A binder for this helix-turn-helix DNA binding domain protein faces a mixed chemical problem. The site spreads across several helices and a short strand, and its leucines, valines and tryptophans lie among acidic and basic side chains. Covering the greasy parts means coming close to charges that prefer either water or a partner. A structure prediction model produced all the structures and binding outcomes described here, and none was measured.

The target sequence: MPGLAPRKDKHMTVTELPAAPQPTEHTYGLGELIRNYRLYIGLDQRSMALKLGKPRRDYQRIESGADKCPPGMLTEVEQLVDAFDDHVARVIDAAEADPDREVNIAVEAGGQWEWERLVAGRAAVIVAGDPKLPRITLTMSGNSTARERSVR

The starting design, a 74-residue minibinder: MKEKIEKIIKFLQEKKPKVTTEEEAKEVLDFIHSVIKFVEENEELAKEVQKEVIELFDLAIDYMLLAPKLAKEQ

Backbone model:
């Protein structure tokens, strides 16, 4: 209850609304949850750290519980999960809207379209084997493999 | 730099209805990821334009889904 001014007994009960029930705080206990959100999306630690604007080592220490989770980070992770879920739903919706109830999505092995590959893959798994759902198929795009070898 | 990212997003939104081939859609997808990579490699910029990065991923999904639609129309 935030009801009292810190200054003295001179203050009557504050008429302001109570403090929000979910203040942001540092905590050691959130690392495993964050790790499971990362694994739910399918991102490796490097990619997750980049999306959160953190050095990889700092992210790894938070995820493992070696460092406390800073204020606001769990919210950022949850926003990323929400975006992922929305994008998966959009792939399924696009397949449902297709006249054949079918879509083939090209994906990249080289990591360039990592987010898209994860989204399309999850959508394909969700619909697999359910005759009430549309068909989603994935094919590997060929254009990144040759370029990757030549850049070495 | 935020302003440049916002202009890129507007360009990508306006370009989407003008894209007519699967190859074009994939080329735009590559461009979107070059912008995302640039932003993500700069930690301060990434925090500043968090909303814009989400919009870029939204557009990436749009273009990923546009490609097979155009392939069927070709």
């Amino acid at each position: 209850m935030p009801g009292l001014a810190p200054r003295k007994d001179k203050h009557m009960t504050v008429t302001e609304l109570p403090a929000a029930p979910q203040p942001t705080e540092h905590t050691y206990g959130l690392g495993e949850l964050i790790r499971n959100y990362r694994l739910y999306i399918g991102l490796d630690q490097r990619s997750m750290a980049l999306k959160l604007g953190k050095p990889r080592r700092d992210y790894q220490r938070i995820e493992s519980g070696a460092d406390k989770c800073p204020p606001g980070m769990l919210t950022e992770v949850e926003q990323l999960v929400d975006a992922f879920d929305d994008h998966v739903a959009r792939v399924i919706d696009a397949a449902e809207a297709d006249p054949d109830r079918e879509v083939n999505i090209a994906v990249e092995a080289g990591g360039q379209w990592e987010w898209e590959r994860l989204v399309a893959g999850r959508a394909a798994v969700i619909v697999a084997g359910d005759p009430k759902l549309p068909r989603i198929t994935l094919t590997m795009s060929g254009n990144s493999t040759a370029r990757e070898r030549s850049v070495r | 730099m935020k302003e440049k990212i916002e202009k890129i997003i507007k360009f990508l939104q306006e370009k989407k209805p003008k894209v007519t081939t699967e190859e074009e859609a994939k080329e735009v997808l590559d461009f979107i990821h070059s912008v995302i990579k640039f932003v993500e490699e700069n930690e301060e910029l990434a925090k500043e334009v968090q909303k814009e990065v989400i919009e870029l991923f939204d557009l990436a999904i749009d273009y990923m889904l546009l490609a097979p639609k155009l392939a069927k129309e070709q």

The binder uses its second and third helices. From the second, Leu29 and His33 rest on the target's Trp113, and Glu40 pairs with the target's Lys51. The third lays Phe57, Ile61, Met64, Leu65 and Pro68 along the site, while its Asp58 and Asp62 form salt bridges with the target's Arg90. Each mutant is built on the running best and compared with it, beginning with this design. Changes always refer to the binder.

A60H+K72W is strongly disfavored by the calculation. Ala60 only grazes the target's Glu116, but Lys72, near the end of the third helix, forms salt bridges with the target's Asp98 and Asp100 and hydrogen bonds to the backbone of Glu102. Tryptophan has no charge to offer that acidic patch. The mutant cannot be placed with confidence, so either change could be responsible.

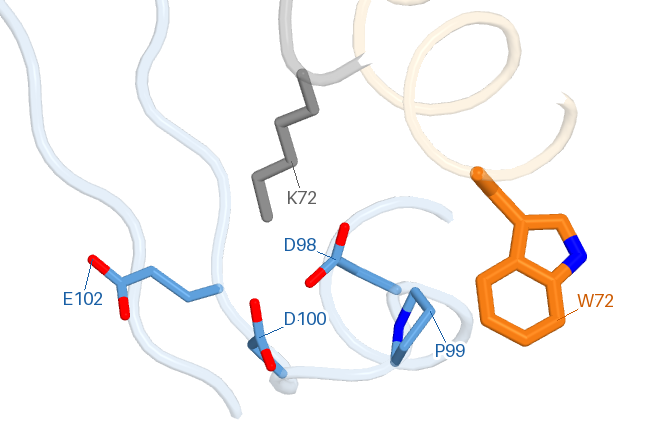
K72W overlaid on the earlier pose near the target's Asp98, Asp100 and Glu102, with the old side chain gray, the new one orange and target residues blue. The close-ups each come from a single predicted structure, whose polar contacts are dashed; the text counts only contacts that most of the models share.

L29A+M64Q is predicted to weaken binding greatly. Shortening Leu29 to alanine ends its packing on the target's Trp113, and the binder's Lys26 leaves that ring too. Gln64 still touches the target's Ile105 and Glu116, as methionine does, but brings a polar amide to the isoleucine. Both changes plausibly give up nonpolar packing.

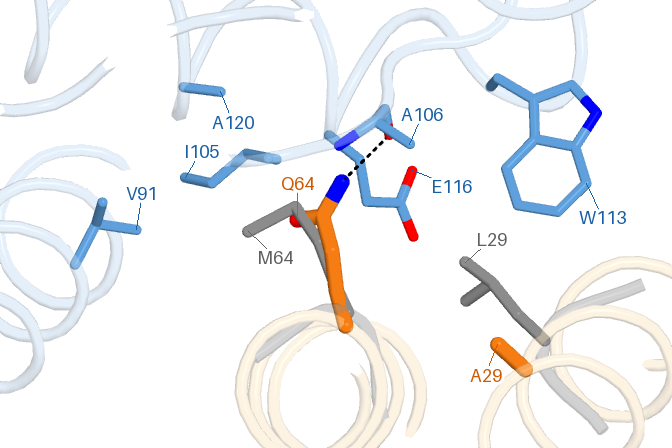
L29A+M64Q, shown with target residues including Ile105, Trp113 and Glu116.

The calculation disfavors I61V+K72H. In the middle of the third helix, Ile61 reaches the target's His87, Arg90, Glu116 and Val119, whereas valine, one carbon smaller, keeps only His87. His72, shorter than lysine and mostly neutral, finds no lasting partner. Some contacts appear elsewhere and others vanish, with the gains apparently too small to compensate.

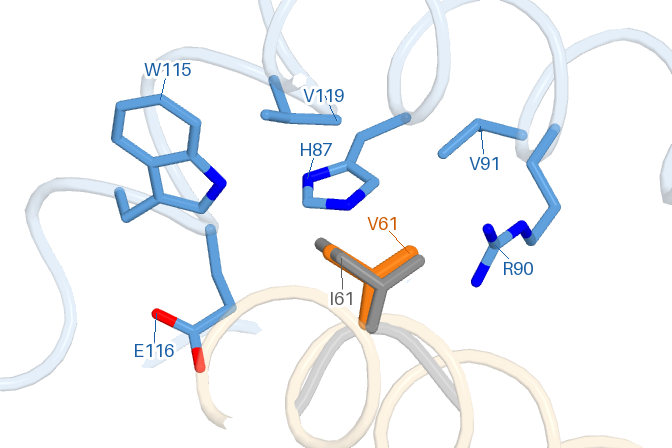
I61V amid the target's His87, Arg90, Glu116 and Val119.

With A60N+M64K, predicted binding is much weaker, and no reliable pose emerges. Asparagine suits a helix less well than alanine, and lysine puts a charge where Met64 lies against the target's Ile105. Either could be costly, even with the target's Glu116 nearby as a possible partner.

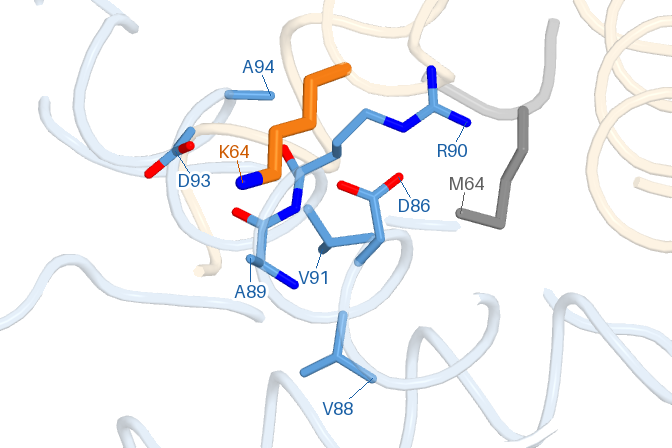
M64K overlaid on the earlier pose, with the target's Arg90, Val91 and Ala94.

Q50E+L65K is also heavily disfavored by the calculation. Glutamate brings a negative charge to a position that brushes the target's Glu76, and lysine replaces a leucine packed on the target's Val91 and Ala94. Charge repulsion and a spoiled hydrophobic contact are reasonable suspects, though the pose is too uncertain to check them.

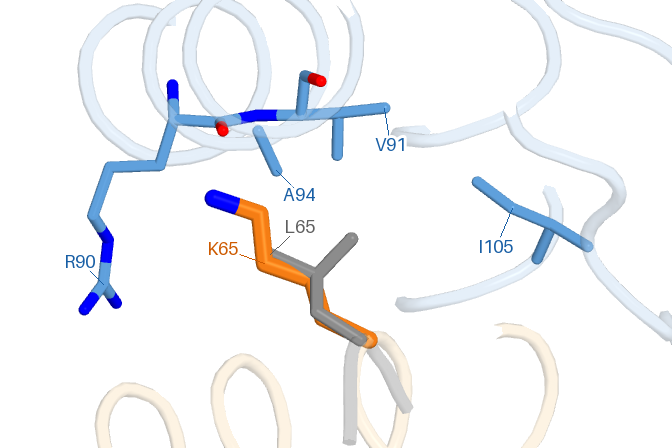
L65K overlaid on the earlier pose beside the target's Arg90, Val91 and Ala94.

For A60R+L65Q, the prediction is a large loss of binding, again without a dependable pose. Glutamine is uncharged but remains a polar substitute for Leu65 against the target's Val91 and Ala94. Arginine might in principle pair with the target's Glu116, yet it needs far more room than Ala60.

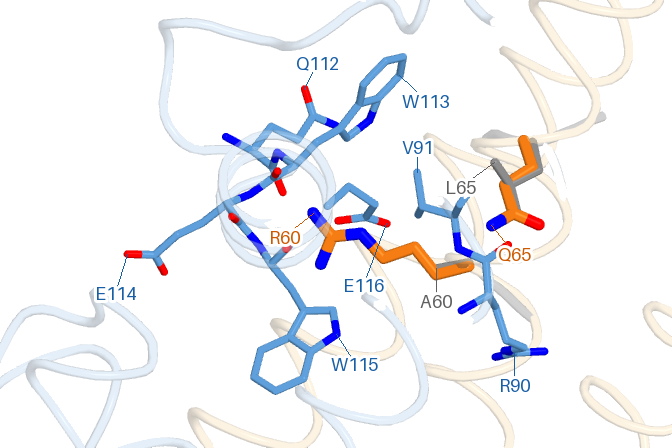
A60R+L65Q overlaid on the earlier pose, with the target's Arg90, Val91, Trp115 and Glu116.

Q50K+I61T is predicted to weaken binding sharply. Lys50 does make a salt bridge with the target's Glu76 and packs on Leu52 and Gly53. Thr61, however, gains a hydrogen bond to the target's His87 while losing Glu116 and Val119. Valine loses those same partners, which suggests that position 61 needs isoleucine's reach, and that new polar contacts may not repay lost packing.

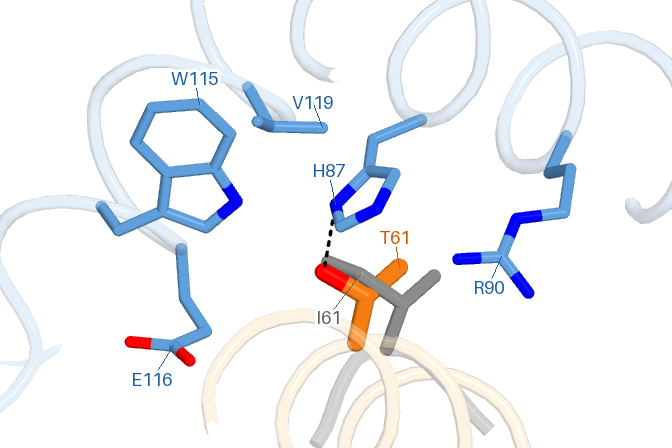
I61T with the target's His87, Arg90, Glu116 and Val119.

V49R+Q50P is favored by the calculation and becomes the running best. Early in the third helix, Val49 has no regular partner, whereas arginine stretches across the target's Lys51 and Gly53 and hydrogen bonds to the backbone of Leu50. Pro50 packs on the target's Glu76 and Leu80, where glutamine barely makes contact, and the binder's Ile54 settles onto Gln79 and Leu80. This end of the helix seems better seated, though the credit cannot be divided between the changes.

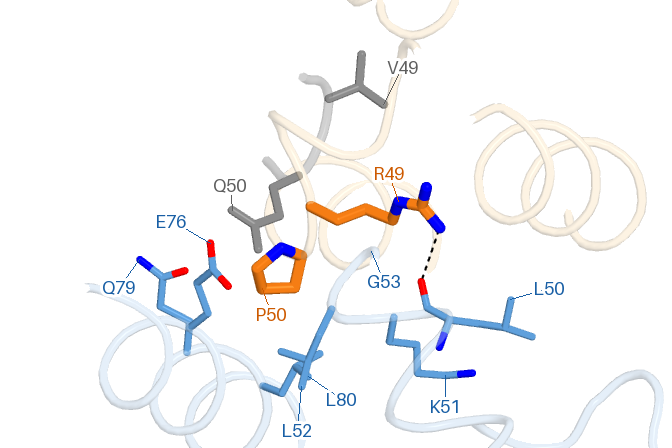
V49R+Q50P, with the old binder overlaid on the new pose, near the target's Leu50, Lys51, Gly53, Glu76 and Leu80.

R49S+M64Y weakens predicted binding. Ser49 keeps none of arginine's contacts. Tyr64 actually touches more than methionine, adding the target's Trp113 and Ala120 and a hydrogen bond to the backbone of Ala106. But the binder's Ile54 leaves the target's Gln79 and Leu80, and Ile61 leaves Glu116, so the local gain may come at the expense of the helix's overall fit.

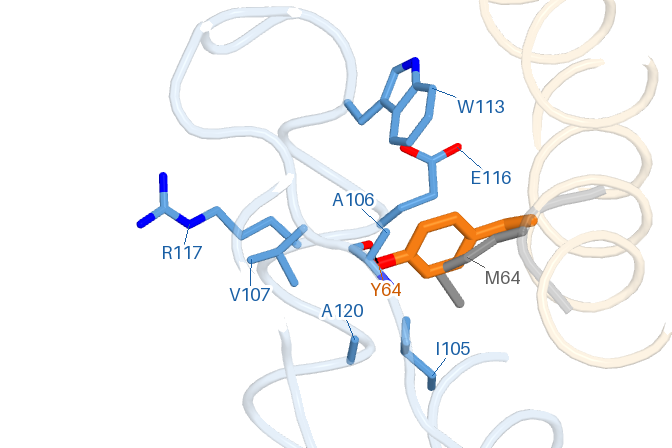
M64Y among the target's Ile105, Ala106, Trp113, Glu116 and Ala120.

F57I+P68R is disfavored by the calculation, and the binder adopts a different pose. In the running best, Phe57 lies against the target's Lys51 and Trp115, and Pro68 against Val103. Now Ile57 sits on the target's Leu39 and Tyr40, and Arg68 hardly touches anything. The flat aromatic ring, the compact proline or both may help hold the original arrangement.

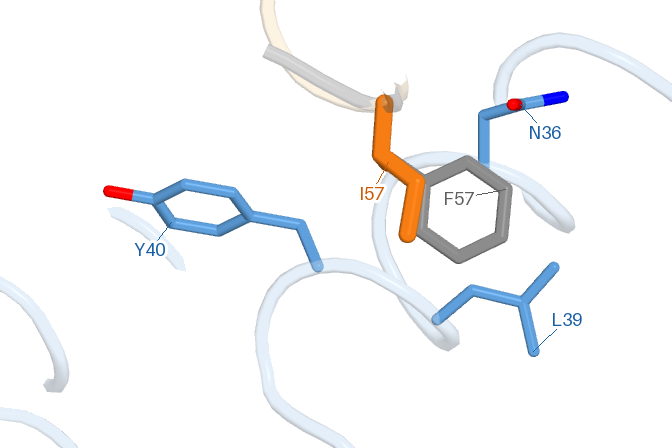
F57I, with the old binder overlaid on the new pose, beside the target's Asn36, Leu39 and Tyr40.

E55R+F57Y is predicted to strengthen binding, and both changes join the running best. Tyrosine preserves the ring's packing on the target's Lys51 and Trp115 and adds a hydrogen bond to Lys51. The binder's Pro50 also picks up the target's Leu52. Position 55 has no consistent target contact as either glutamate or arginine, so tyrosine offers the more visible explanation, but the charge reversal could contribute.

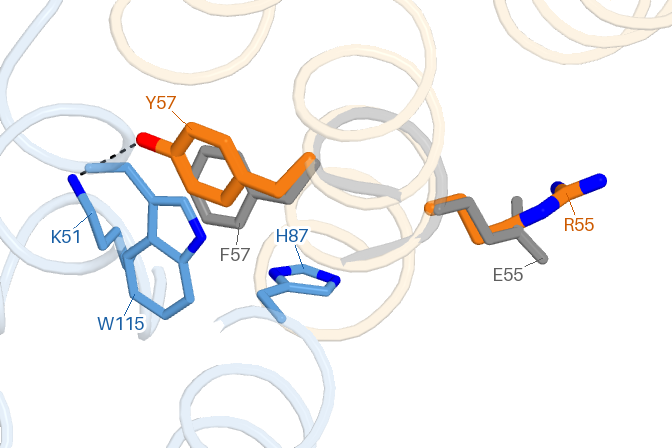
E55R+F57Y, drawn with the target's Lys51, His87 and Trp115.

The calculation disfavors A46S+R49V. Serine loosens the contact that Ala46 makes with the target's Gly53, and restoring valine removes arginine's backbone hydrogen bond and packing. The binder's Pro50 and Val53 also lose contacts, although the second helix gains some around the target's Trp113. Together with the earlier serine at 49, this points to a benefit from arginine's length and hydrogen bonding.

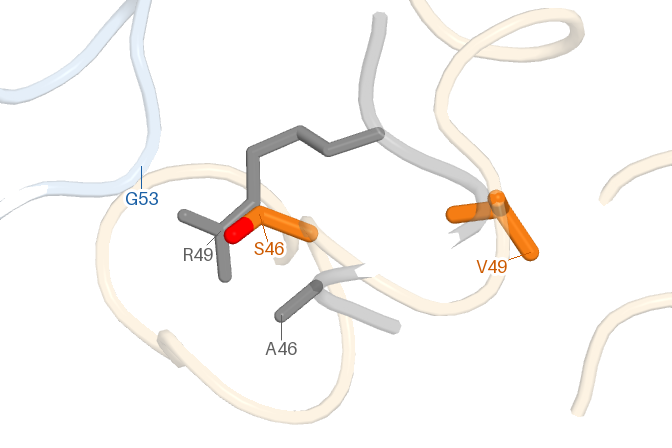
A46S+R49V near the target's Gly53, with the old binder overlaid on the new pose.

Y57Q+L65Y brings a steep drop in predicted binding. Gln57 retains a hydrogen bond to the target's Lys51 and still touches Trp115, but no longer packs on the lysine. Tyr65 keeps the target's Arg90 and Ala94 while losing Val91. A hydrogen bond may be insufficient without the ring at 57, and a ring may be the wrong shape at 65.

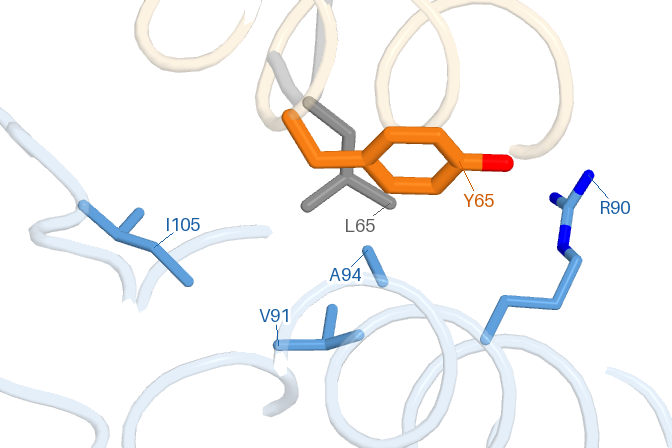
L65Y beside the target's Arg90, Val91, Ala94 and Ile105.

A46S+P68R is strongly disfavored by the calculation. Ser46 stays on the target's Gly53 this time, but Arg68 gives up proline's packing on Val103 and merely skims Asn104. The pose shifts, with the binder's Met64 losing the target's Ile105 and Lys72 losing its hydrogen bond to Glu102. Both mutants carrying Arg68 move, suggesting that a long, charged side chain sits poorly against this strand.

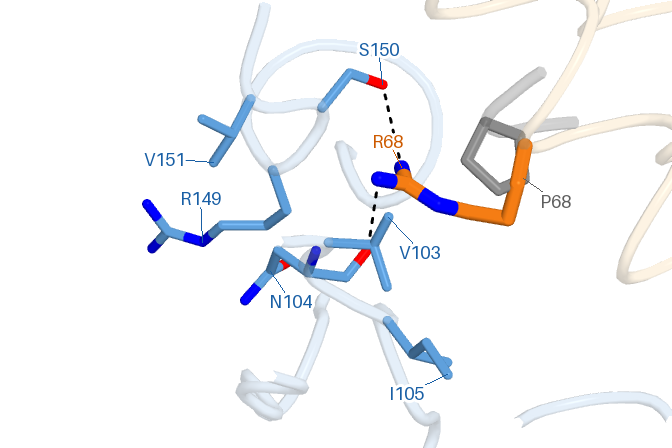
P68R near the target's Val103, Asn104 and Ile105.

V53Y+K72Y is predicted to make binding far weaker, and yields no trustworthy pose. Val53 packs on the target's Lys51, where tyrosine may be too bulky. Tyr72, like tryptophan and histidine before it, cannot be expected to replace lysine's salt bridge with the target's Asp98.

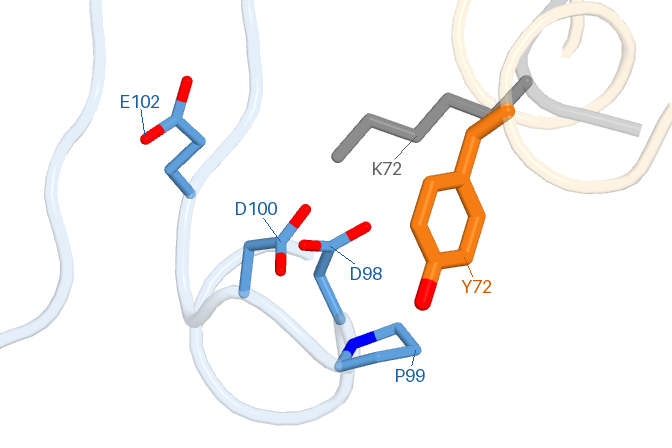
K72Y overlaid on the earlier pose, by the target's Asp98, Asp100 and Glu102.

M64N+P68Y is disfavored by the calculation, despite several new contacts. Asn64 hydrogen bonds to the target's Glu116 and the backbone of Ala106, and Tyr68 spreads over Glu102, Val103 and Asn104, hydrogen bonding to the glutamate. Methionine's packing on the target's Ile105 is gone, however, and the binder's Val53, Ile61 and Leu65 lose Lys51, Trp115 and Val91, respectively. Since polar groups already bond well to water, this may be a poor trade.

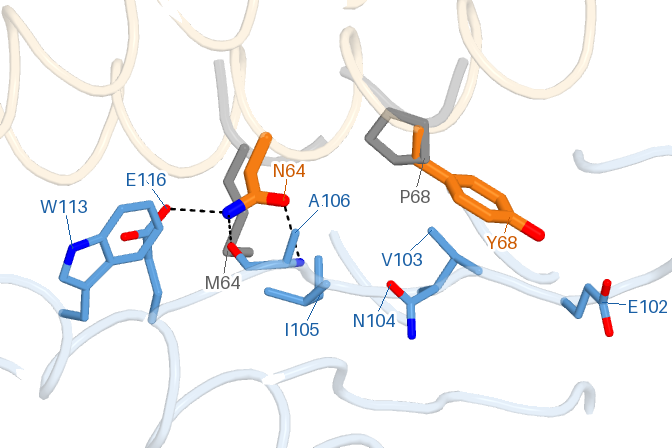
M64N+P68Y with the target's Glu102, Val103, Asn104, Ile105, Ala106 and Glu116.

Y57T+L65Y greatly weakens predicted binding. Thr57 touches the target's Trp115 but no longer reaches Lys51, and Tyr65 holds only Ala94. The pose shifts, and the binder's Ile61 comes off Trp115. As with Y57Q+L65Y, the missing ring at 57 and the added bulk at 65 cannot be judged separately.

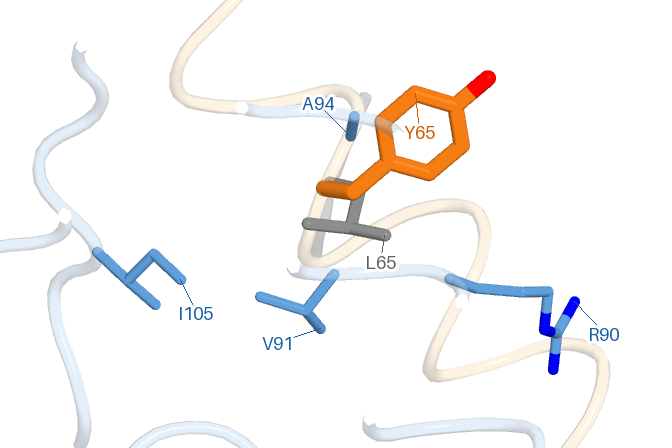
L65Y shown against the target's Arg90, Val91, Ala94 and Ile105.

The best design overall carries V49R+Q50P+E55R+F57Y. It is predicted to bind much more strongly than the starting design, and its interface is modelled with confidence.

Its sequence: MKEKIEKIIKFLQEKKPKVTTEEEAKEVLDFIHSVIKFVEENEELAKERPKEVIRLYDLAIDYMLLAPKLAKEQ

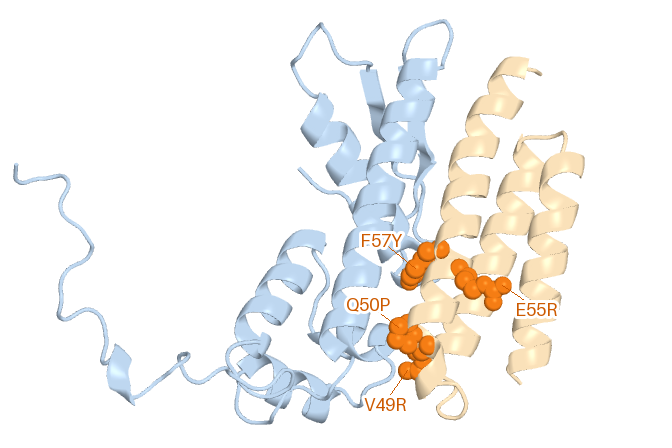
The final complex, with the target pale blue, the binder pale orange and the side chains that differ from the start as orange spheres.

What the predictions favor against this target is a closely fitted, largely nonpolar stripe along the binder's third helix, with polar partners at its edges. Because changes come in pairs, each preference is an inference. The stripe calls for isoleucine at 61, reaching the target's His87, Trp115 and Val119, methionine at 64 against Ile105, leucine at 65 on Val91 and Ala94, and compact proline at 68 on Val103. At 57 the preference is an aromatic ring against the target's Lys51 and Trp115, ideally tyrosine with its added hydrogen bond. On the second helix, Leu29 covers the target's Trp113.

At one end of the stripe, the calculation favors Arg49 reaching the target's backbone at Leu50, together with Pro50 packed by Leu52 and Glu76. At the other, it favors a positive Lys72 facing the target's Asp98. The binder's His33, Glu40, Asp58 and Asp62 keep their polar links to the target's Glu116, Lys51 and Arg90, although no mutant tests them.

The predictions argue against shrinking 29, 49 or 61, putting polar or bulky groups at 64, 65 or 68, enlarging Ala60, and removing the ring at 57 or the charge at 72. Here, an extra hydrogen bond or salt bridge looks most useful when the packing around it stays intact.